# Designing a minibinder against a Candida albicans SET domain

The target is the SET domain of the Candida albicans histone-lysine N-methyltransferase specific for lysine 36 of histone H3.

Target sequence: SKVKVIQTELKGYGLIAEQDIEENQFIYEYIGEVIDEISFRQRMIEYDLRHLKHFYFMMLSNDSFIDATEKGSLGRFINHSCNPNAFVDKWHVGDRLRMGIFAKRKISRGEEITFDYN

Starting binder, 92 residues: SELEKLEKAVKKPDPDPEEVEKALKKLLKEVKKSKNKDEEIKDLEKYIKKIRKIPSKSPRNRLLRLQIKFIIAAFIFKQRGPGFIMKFSNDN

Backbone model:
């Protein structure tokens, strides 16, 4: 596997490279449940009322979102950085819209993978 | 940016309606300086009108506050575009 989840000293988790990853190389898919805007709004209320500590959404298109809260991949463990080494990019595979995480620059084995959440 | 300030205000577990209204008004002022933002202006004016009707932090109005919070969050997502992530945290 190209990546590994680690537990950081500061109460959280992160994702590190298990091997060298070259610039623009695909790292991992940002996997989650694809939902429409109506479902997105309903889930946000539901999660808040259930007092979930954290819930995560990514916009996929004008009409769709990825909910990575309960059925997500390791991608949800990637931390924010203002000087990131990875980026998120939309692409189509057949009729399906997907989100991939790619290396912005070469990432050395052992280096933490980050992208700019903003 | 004023959008980032609105985002910070909205991401709080139980946003203060007065703080959110203030952030909405500042963003509206900024957006009015741009061309071809008629839909965004209309939406922002609507949200300001809605948030003004919500009494400050009464327990009875928790659902109303959540509804407007997430309508505004959807607006923020649309302004930022595909690939934008918002993480929500509740108090421990």
């Amino acid at each position: 596997s190209k990546v590994k989840v680690i537990q950081t000293e500061l109460k959280g988790y992160g994702l590190i490279a298990e091997q060298d990853i070259e610039e623009n190389q695909f790292i991992y898919e940002y996997i989650g449940e694809v939902i429409d805007e109506i479902s997105f709004r309903q889930r946000m209320i539901e999660y808040d009322l259930r007092h979930l500590k954290h819930f995560y959404f990514m916009m996929l298109s004008n009409d769709s979102f990825i909910d990575a809260t309960e059925k997500g991949s390791l991608g949800r463990f990637i931390n924010h950085s203002c000087n990131p080494n990875a980026f998120v990019d939309k692409w189509h595979v057949g009729d399906r819209l997907r989100m991939g995480i790619f290396a912005k620059r070469k990432i050395s084995r052992g280096e933490e993978i980050t992208f700019d959440y903003n | 940016s004023e959008l980032e300030k609105l985002e910070k205000a909205v991401k709080k577990p139980d946003p203060d309606p007065e703080e959110v209204e203030k952030a909405l008004k500042k963003l509206l002022k900024e957006v009015k300086k741009s061309k071809n933002k008629d839909e965004e202006i209309k939406d922002l004016e609507k949200y300001i009108k809605k948030i003004r009707k919500i009494p400050s932090k009464s327990p009875r109005n928790r659902l109303l506050r959540l509804q407007i919070k997430f309508i505004i969050a959807a607006f923020i997502f649309k302004q930022r575009g595909p690939g934008f992530i918002m993480k929500f945290s509740n108090d421990n």

The site has two parts. A target helix running from Glu37 to Leu49 meets the binder's fourth helix, while the target strand around Phe55 to Met59 pairs, backbone to backbone, with a strand near the binder's C-terminus. The structures are predictions, and every change in binding is computed from them rather than measured. Each trial mutates the parent, meaning the best binder so far.

1. The binder's Phe88 rests against target Met44 and Phe55 and shares a backbone hydrogen bond with Phe55. How would binding shift with F88I? It would likely weaken. The variant cannot be placed reliably on the target, so its contacts are unknown. A shorter, branched side chain may fill the space between the target's helix and strand less well than a flat ring.

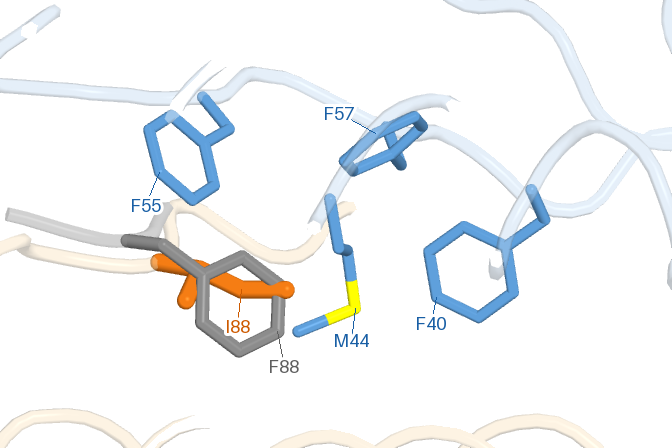
F88I, with the old side chain in gray, the new one in orange, and target Phe40, Met44, Phe55 and Phe57 in blue. Dashes in these pictures mark polar contacts in a single prediction; some don't hold up in repeat predictions, and the text doesn't count them.

2. On the binder's helix, Lys69 and Lys78 form salt bridges with target Asp48 and Glu37, respectively, and Ala73 grazes target Met44. Should K69R, A73M and K78N together count as a gain for binding? No, a loss is predicted. No dependable bound structure emerges. Removing the charge at position 78 could contribute, but the mutations' effects cannot be separated here.

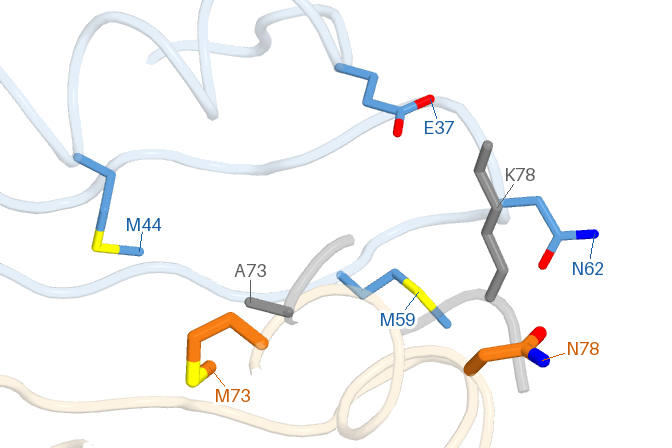
K78N and A73M with target Glu37, Met44, Met59 and Asn62.

3. Pro82, in the loop joining the binder's helix to its strand, lies against target Leu60. What would you expect P82V to do to binding, if anything? It is predicted to weaken it greatly, and the binder's position becomes uncertain. Proline restricts the backbone, so it may hold the turn that lets helix and strand meet the target together.

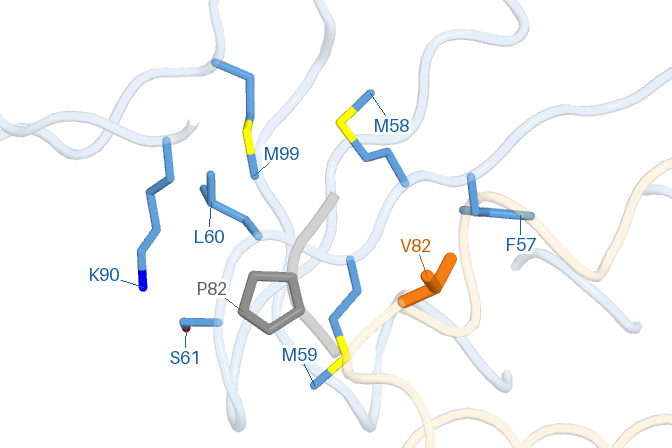
P82V laid onto the parent's pose, with target Phe57, Met58, Met59, Leu60, Ser61, Lys90 and Met99.

4. Phe77 on the binder's helix sits among target Phe40, Phe57, Met59 and Phe65. Is it true that F77M would impair recognition? No, predicted recognition improves, and this variant becomes the parent. Methionine keeps those neighbours and adds target Met58. Binder Ile71 also gains contact with target Arg41, and binder Ala74 with target Glu37 and Phe40. In this background, a flexible side chain may let the helix settle more closely.

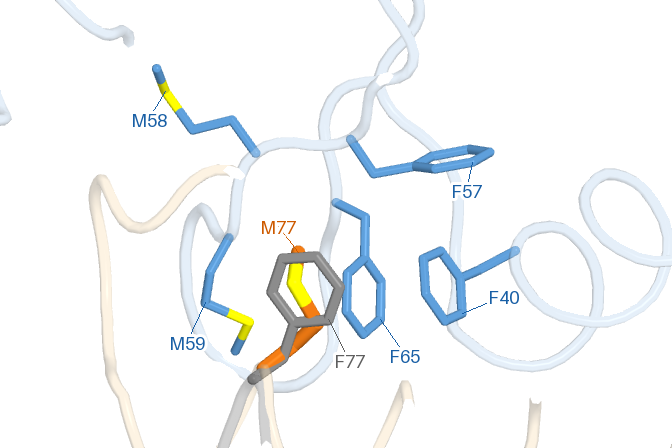
F77M among target Phe40, Phe57, Met58, Met59 and Phe65.

5. Earlier in the same helix, binder Leu66 touches target Asp48 and Leu49. Does L66F make the binder hold on better? No, modelled binding is worse. The ring still meets Asp48 but loses Leu49, suggesting that leucine's shape suits this hydrophobic neighbour better.

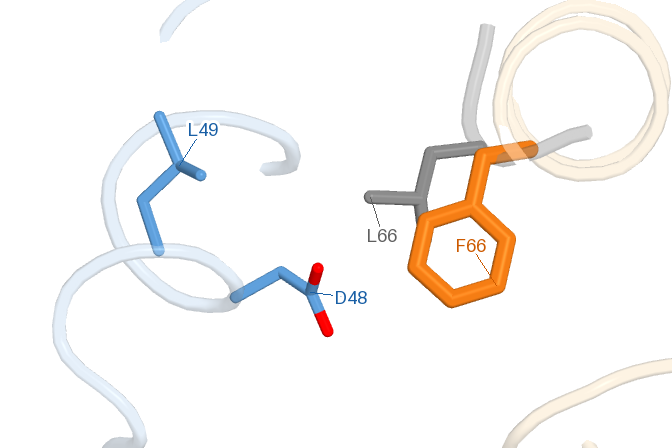
L66F beside target Asp48 and Leu49.

6. Lys87 on the binder's strand lies along target His54 and Tyr56. Is K87H expected to increase affinity? No, little change is expected, and the parent stays. Histidine retains both neighbours and hydrogen-bonds to His54, while binder Ser89 loses its own bond to that residue. One bond may simply replace the other.

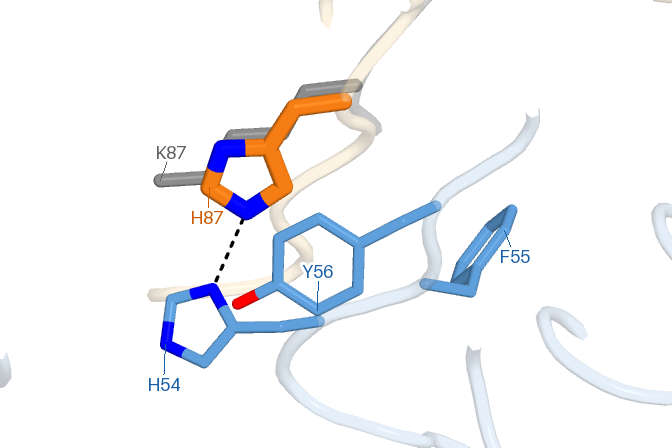
K87H with target His54, Phe55 and Tyr56.

7. We return to binder Leu66, which sits against target Asp48 and Leu49. Which way would L66Y move binding? The prediction is that it weakens. Tyrosine touches and hydrogen-bonds to Asp48 but gives up Leu49. Elsewhere, binder Ala73 gains contact with target Met44, and binder Ile85 gains a backbone bond with target Tyr117. Both aromatic replacements lose Leu49, so that contact may matter more than these additions.

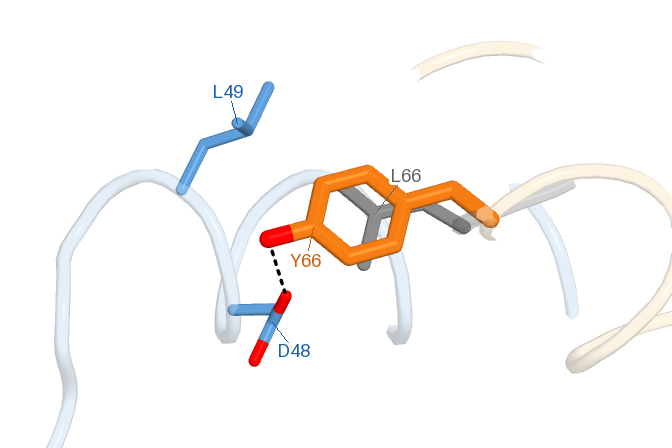
L66Y beside target Asp48 and Leu49.

8. Ile71 on the binder's helix leans on target Arg41. Should I71V be considered a gain-of-binding mutation? No, it is computed to be about neutral and is not kept. Valine still reaches Arg41, so isoleucine's extra carbon appears to add little.

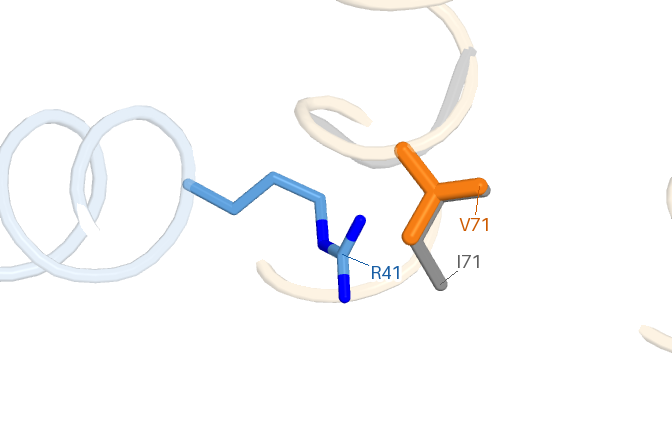
I71V next to target Arg41.

9. In the parent's helix, Lys69 only brushes target Asp48, and Arg80 only brushes target Asn118. Binder Phe88 still lies against target Met44 and Phe55, with its backbone bonded to the latter. What would you expect from K69R, R80V and F88Y together? Predicted binding falls sharply, and there is no trustworthy arrangement to inspect. Tyrosine's hydroxyl might be awkward in a hydrophobic spot, but any of the mutations could be responsible.

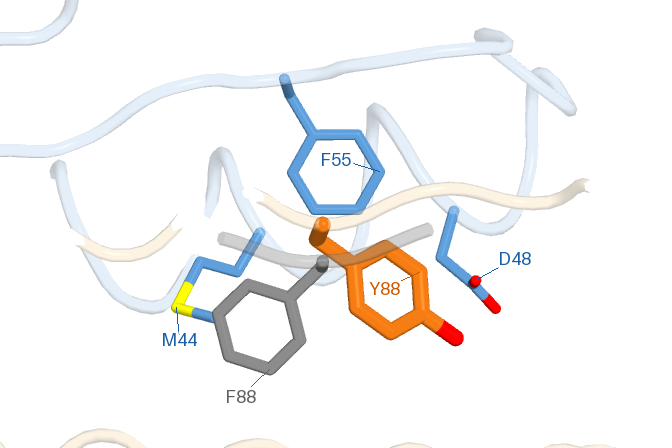
F88Y with target Met44, Asp48 and Phe55.

10. Binder Lys87 runs alongside target His54 and Tyr56. Suppose someone claims that K87T would impair recognition: is that true? No, modelled recognition holds roughly steady, and the parent is unchanged. Threonine keeps Tyr56 and lets go of His54. Together with the histidine result, this suggests a tolerant strand position that does not need a positive charge.

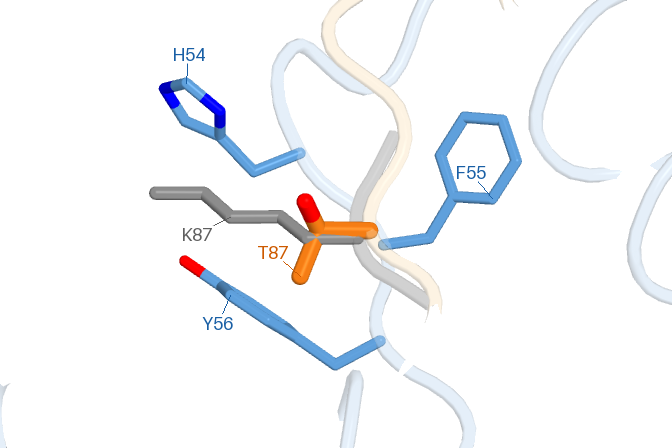
K87T with target His54, Phe55 and Tyr56.

11. Lys78 on the parent's helix forms salt bridges with target Glu37 and Asp63 and touches target Met59. Does K78T improve binding? No, binding is predicted to drop. Threonine makes neither bridge and scarcely reaches Met59. Binder Ile71, Ala74 and Pro82 also lose contact with target Arg41, Glu37 and Leu60, respectively. A long, positive side chain probably helps secure the helix beside this acidic patch.

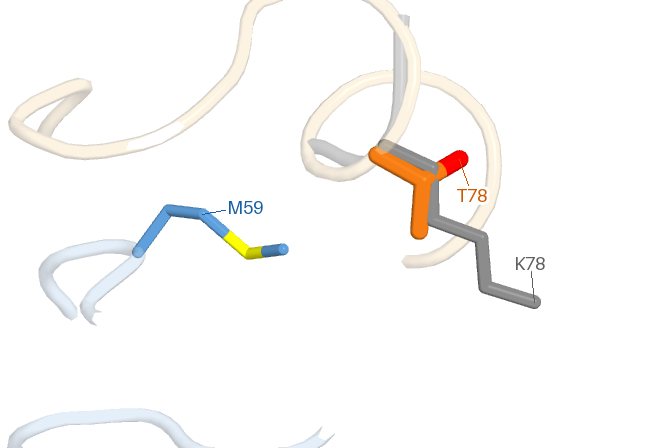
K78T near target Met59, with the parent laid onto the variant's pose.

12. Binder Phe70 faces the target helix, touching its Met44, Ile45 and Asp48. Is F70A expected to raise affinity? Yes, an increase is expected, and the variant becomes the parent. Alanine sits against target Arg41 and Met44, while binder Leu66 and Gln67 now reach Ile45. Binder Arg62 trades its salt bridge with Asp48 for a bond to that residue's backbone. The gain comes even though binder Lys78 loses target Asp63 and binder Lys87 loses target His54. The ring may have been propping the two helices apart.

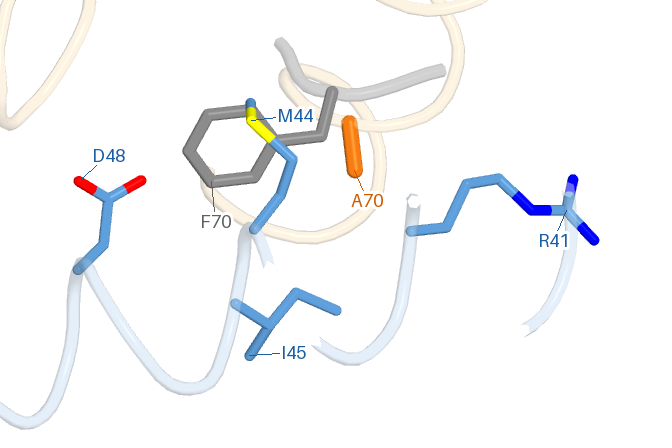
F70A facing target Arg41, Met44, Ile45 and Asp48.

13. Binder Met77 now contacts target Phe57, Met58, Met59 and Phe65. On the binder's strand, Phe84 shares a backbone bond with target Met59, and Ile85 touches target Met58 and Phe115. How would binding shift with M77F, F84T and I85L together? It is predicted to strengthen greatly, and all three pass into the parent. The restored Phe77 keeps methionine's neighbours and adds target Phe40. Thr84 retains the backbone bond and hydrogen-bonds to target Asn118. Leu85 adds target Tyr30 and Tyr117 to its neighbours, with a backbone bond to Tyr117. Binder Pro82 also gains target Ser61, while binder Lys78 leaves Met59. Closer engagement of the target's C-terminal loop is a plausible reason, though no single mutation can take the credit.

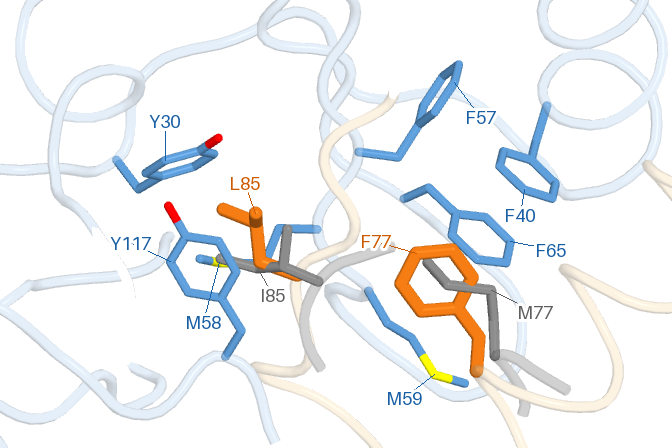
M77F and I85L with target Tyr30, Phe40, Phe57, Met58, Met59, Phe65 and Tyr117.

14. Gly83 opens the binder's strand, its backbone hydrogen-bonded to that of target Met59. Would it be true to say that G83I impairs recognition? Yes, computed recognition suffers. Isoleucine reaches target Met58, Val88, Lys90 and Met99, and its backbone bonds to target Asn118, while binder Pro82 gains contact with Met59. However, position 83 loses its own bond to Met59. Making room for a side chain probably disturbs the strand pairing at a cost the added packing cannot repay.

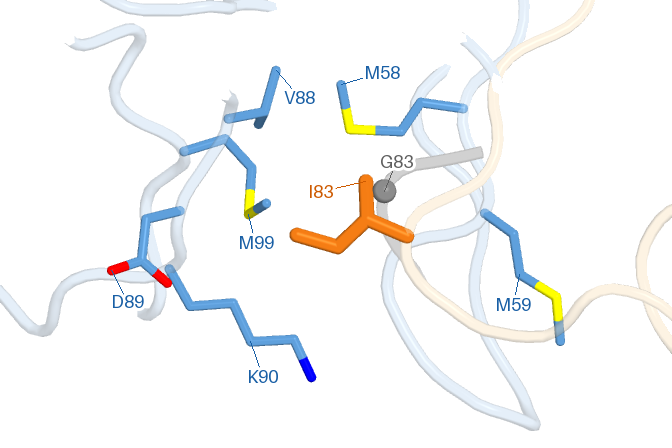
G83I among target Met58, Met59, Val88, Asp89, Lys90 and Met99.

15. Ala74 on the binder's helix nestles against target Glu37 and Phe40. Does A74W make binding any better? No, predicted binding stays about the same, so alanine remains. Tryptophan keeps Glu37 and swaps Phe40 for target Phe65. Meanwhile, binder Ala73 loses Phe40, and binder Lys78 loses its salt bridge with Glu37. The gains and losses may cancel.

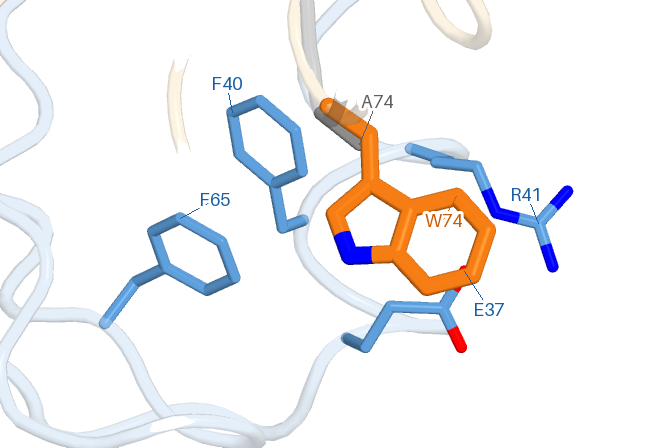
A74W with target Glu37, Phe40, Arg41 and Phe65.

16. Binder Ala74 contacts target Glu37 and Phe40, and binder Arg80 touches and hydrogen-bonds to target Asn118. Binder Phe88 sits against target Met44, Phe55 and Phe57. Are A74F, R80I and F88I together expected to increase affinity? No, a large decrease is expected. Phe74 adds target Phe65, Ile80 touches Asn118 without hydrogen bonds, and Ile88 stays paired with the target strand but loses Phe57. Binder Ala73 again loses Phe40, binder Lys78 loses its bridge to Glu37, and binder Asn90 shifts its packing from target His51 to Lys53. F88I is a reasonable suspect because it fares poorly alone in trial 1, but the other mutations may contribute.

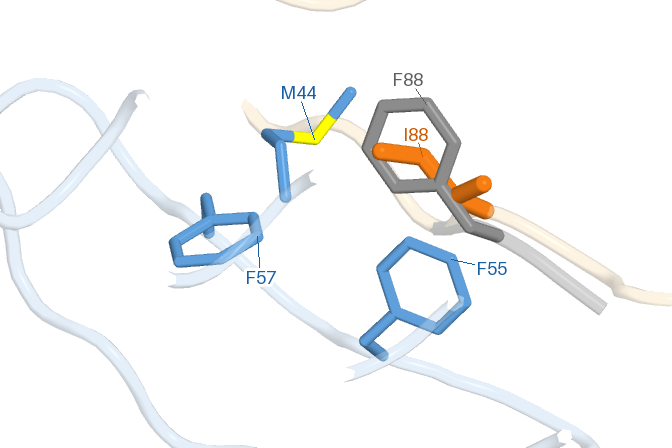
F88I with target Met44, Phe55 and Phe57.

The best design overall comes from trial 13 and is predicted to bind far better than the starting binder. It differs from the start by F70A, F84T and I85L, with position 77 back to phenylalanine.

Final sequence: SELEKLEKAVKKPDPDPEEVEKALKKLLKEVKKSKNKDEEIKDLEKYIKKIRKIPSKSPRNRLLRLQIKAIIAAFIFKQRGPGTLMKFSNDN

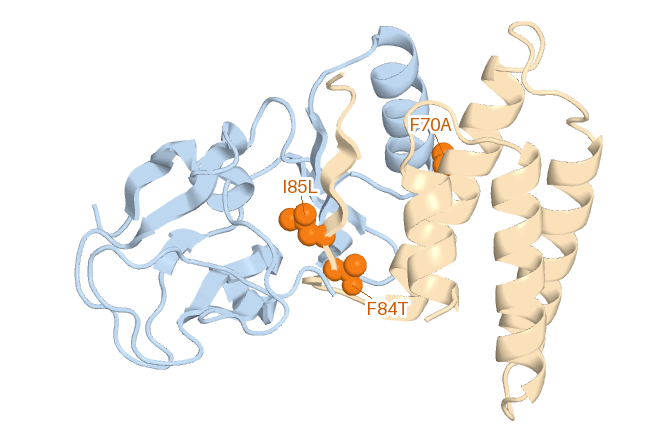
The whole final complex, with the target in pale blue, the binder in pale orange and the side chains that differ from the start as orange spheres.

So what does this target want from a binder? Along the binder's helix, the predictions favor leucine at 66 against target Leu49, a small residue at 70 facing the target helix, and lysine at 78 near target Glu37. Position 77 calls for a sizeable hydrophobic side chain in the patch around target Phe57 and Phe65. Methionine does better there in the starting background, while phenylalanine appears in the best combination.

In the binder's loop and strand, the predictions favor proline at 82, glycine at 83 and phenylalanine at 88, with backbone pairing to target Phe55, Phe57 and Met59 intact. Threonine at 84 and leucine at 85, tested only together with the return of Phe77, offer a hydrogen bond and hydrophobic packing to the target's C-terminal loop. Binder positions 71, 74 and 87 tolerate the single mutations tried, without benefit.

The predictions argue against aromatic rings at binder position 66, a short uncharged residue at 78, valine at 82, bulk at 83 and isoleucine at 88. On this surface, extra contacts seem to offer little when they displace strand pairing or a well-fitted hydrophobic side chain.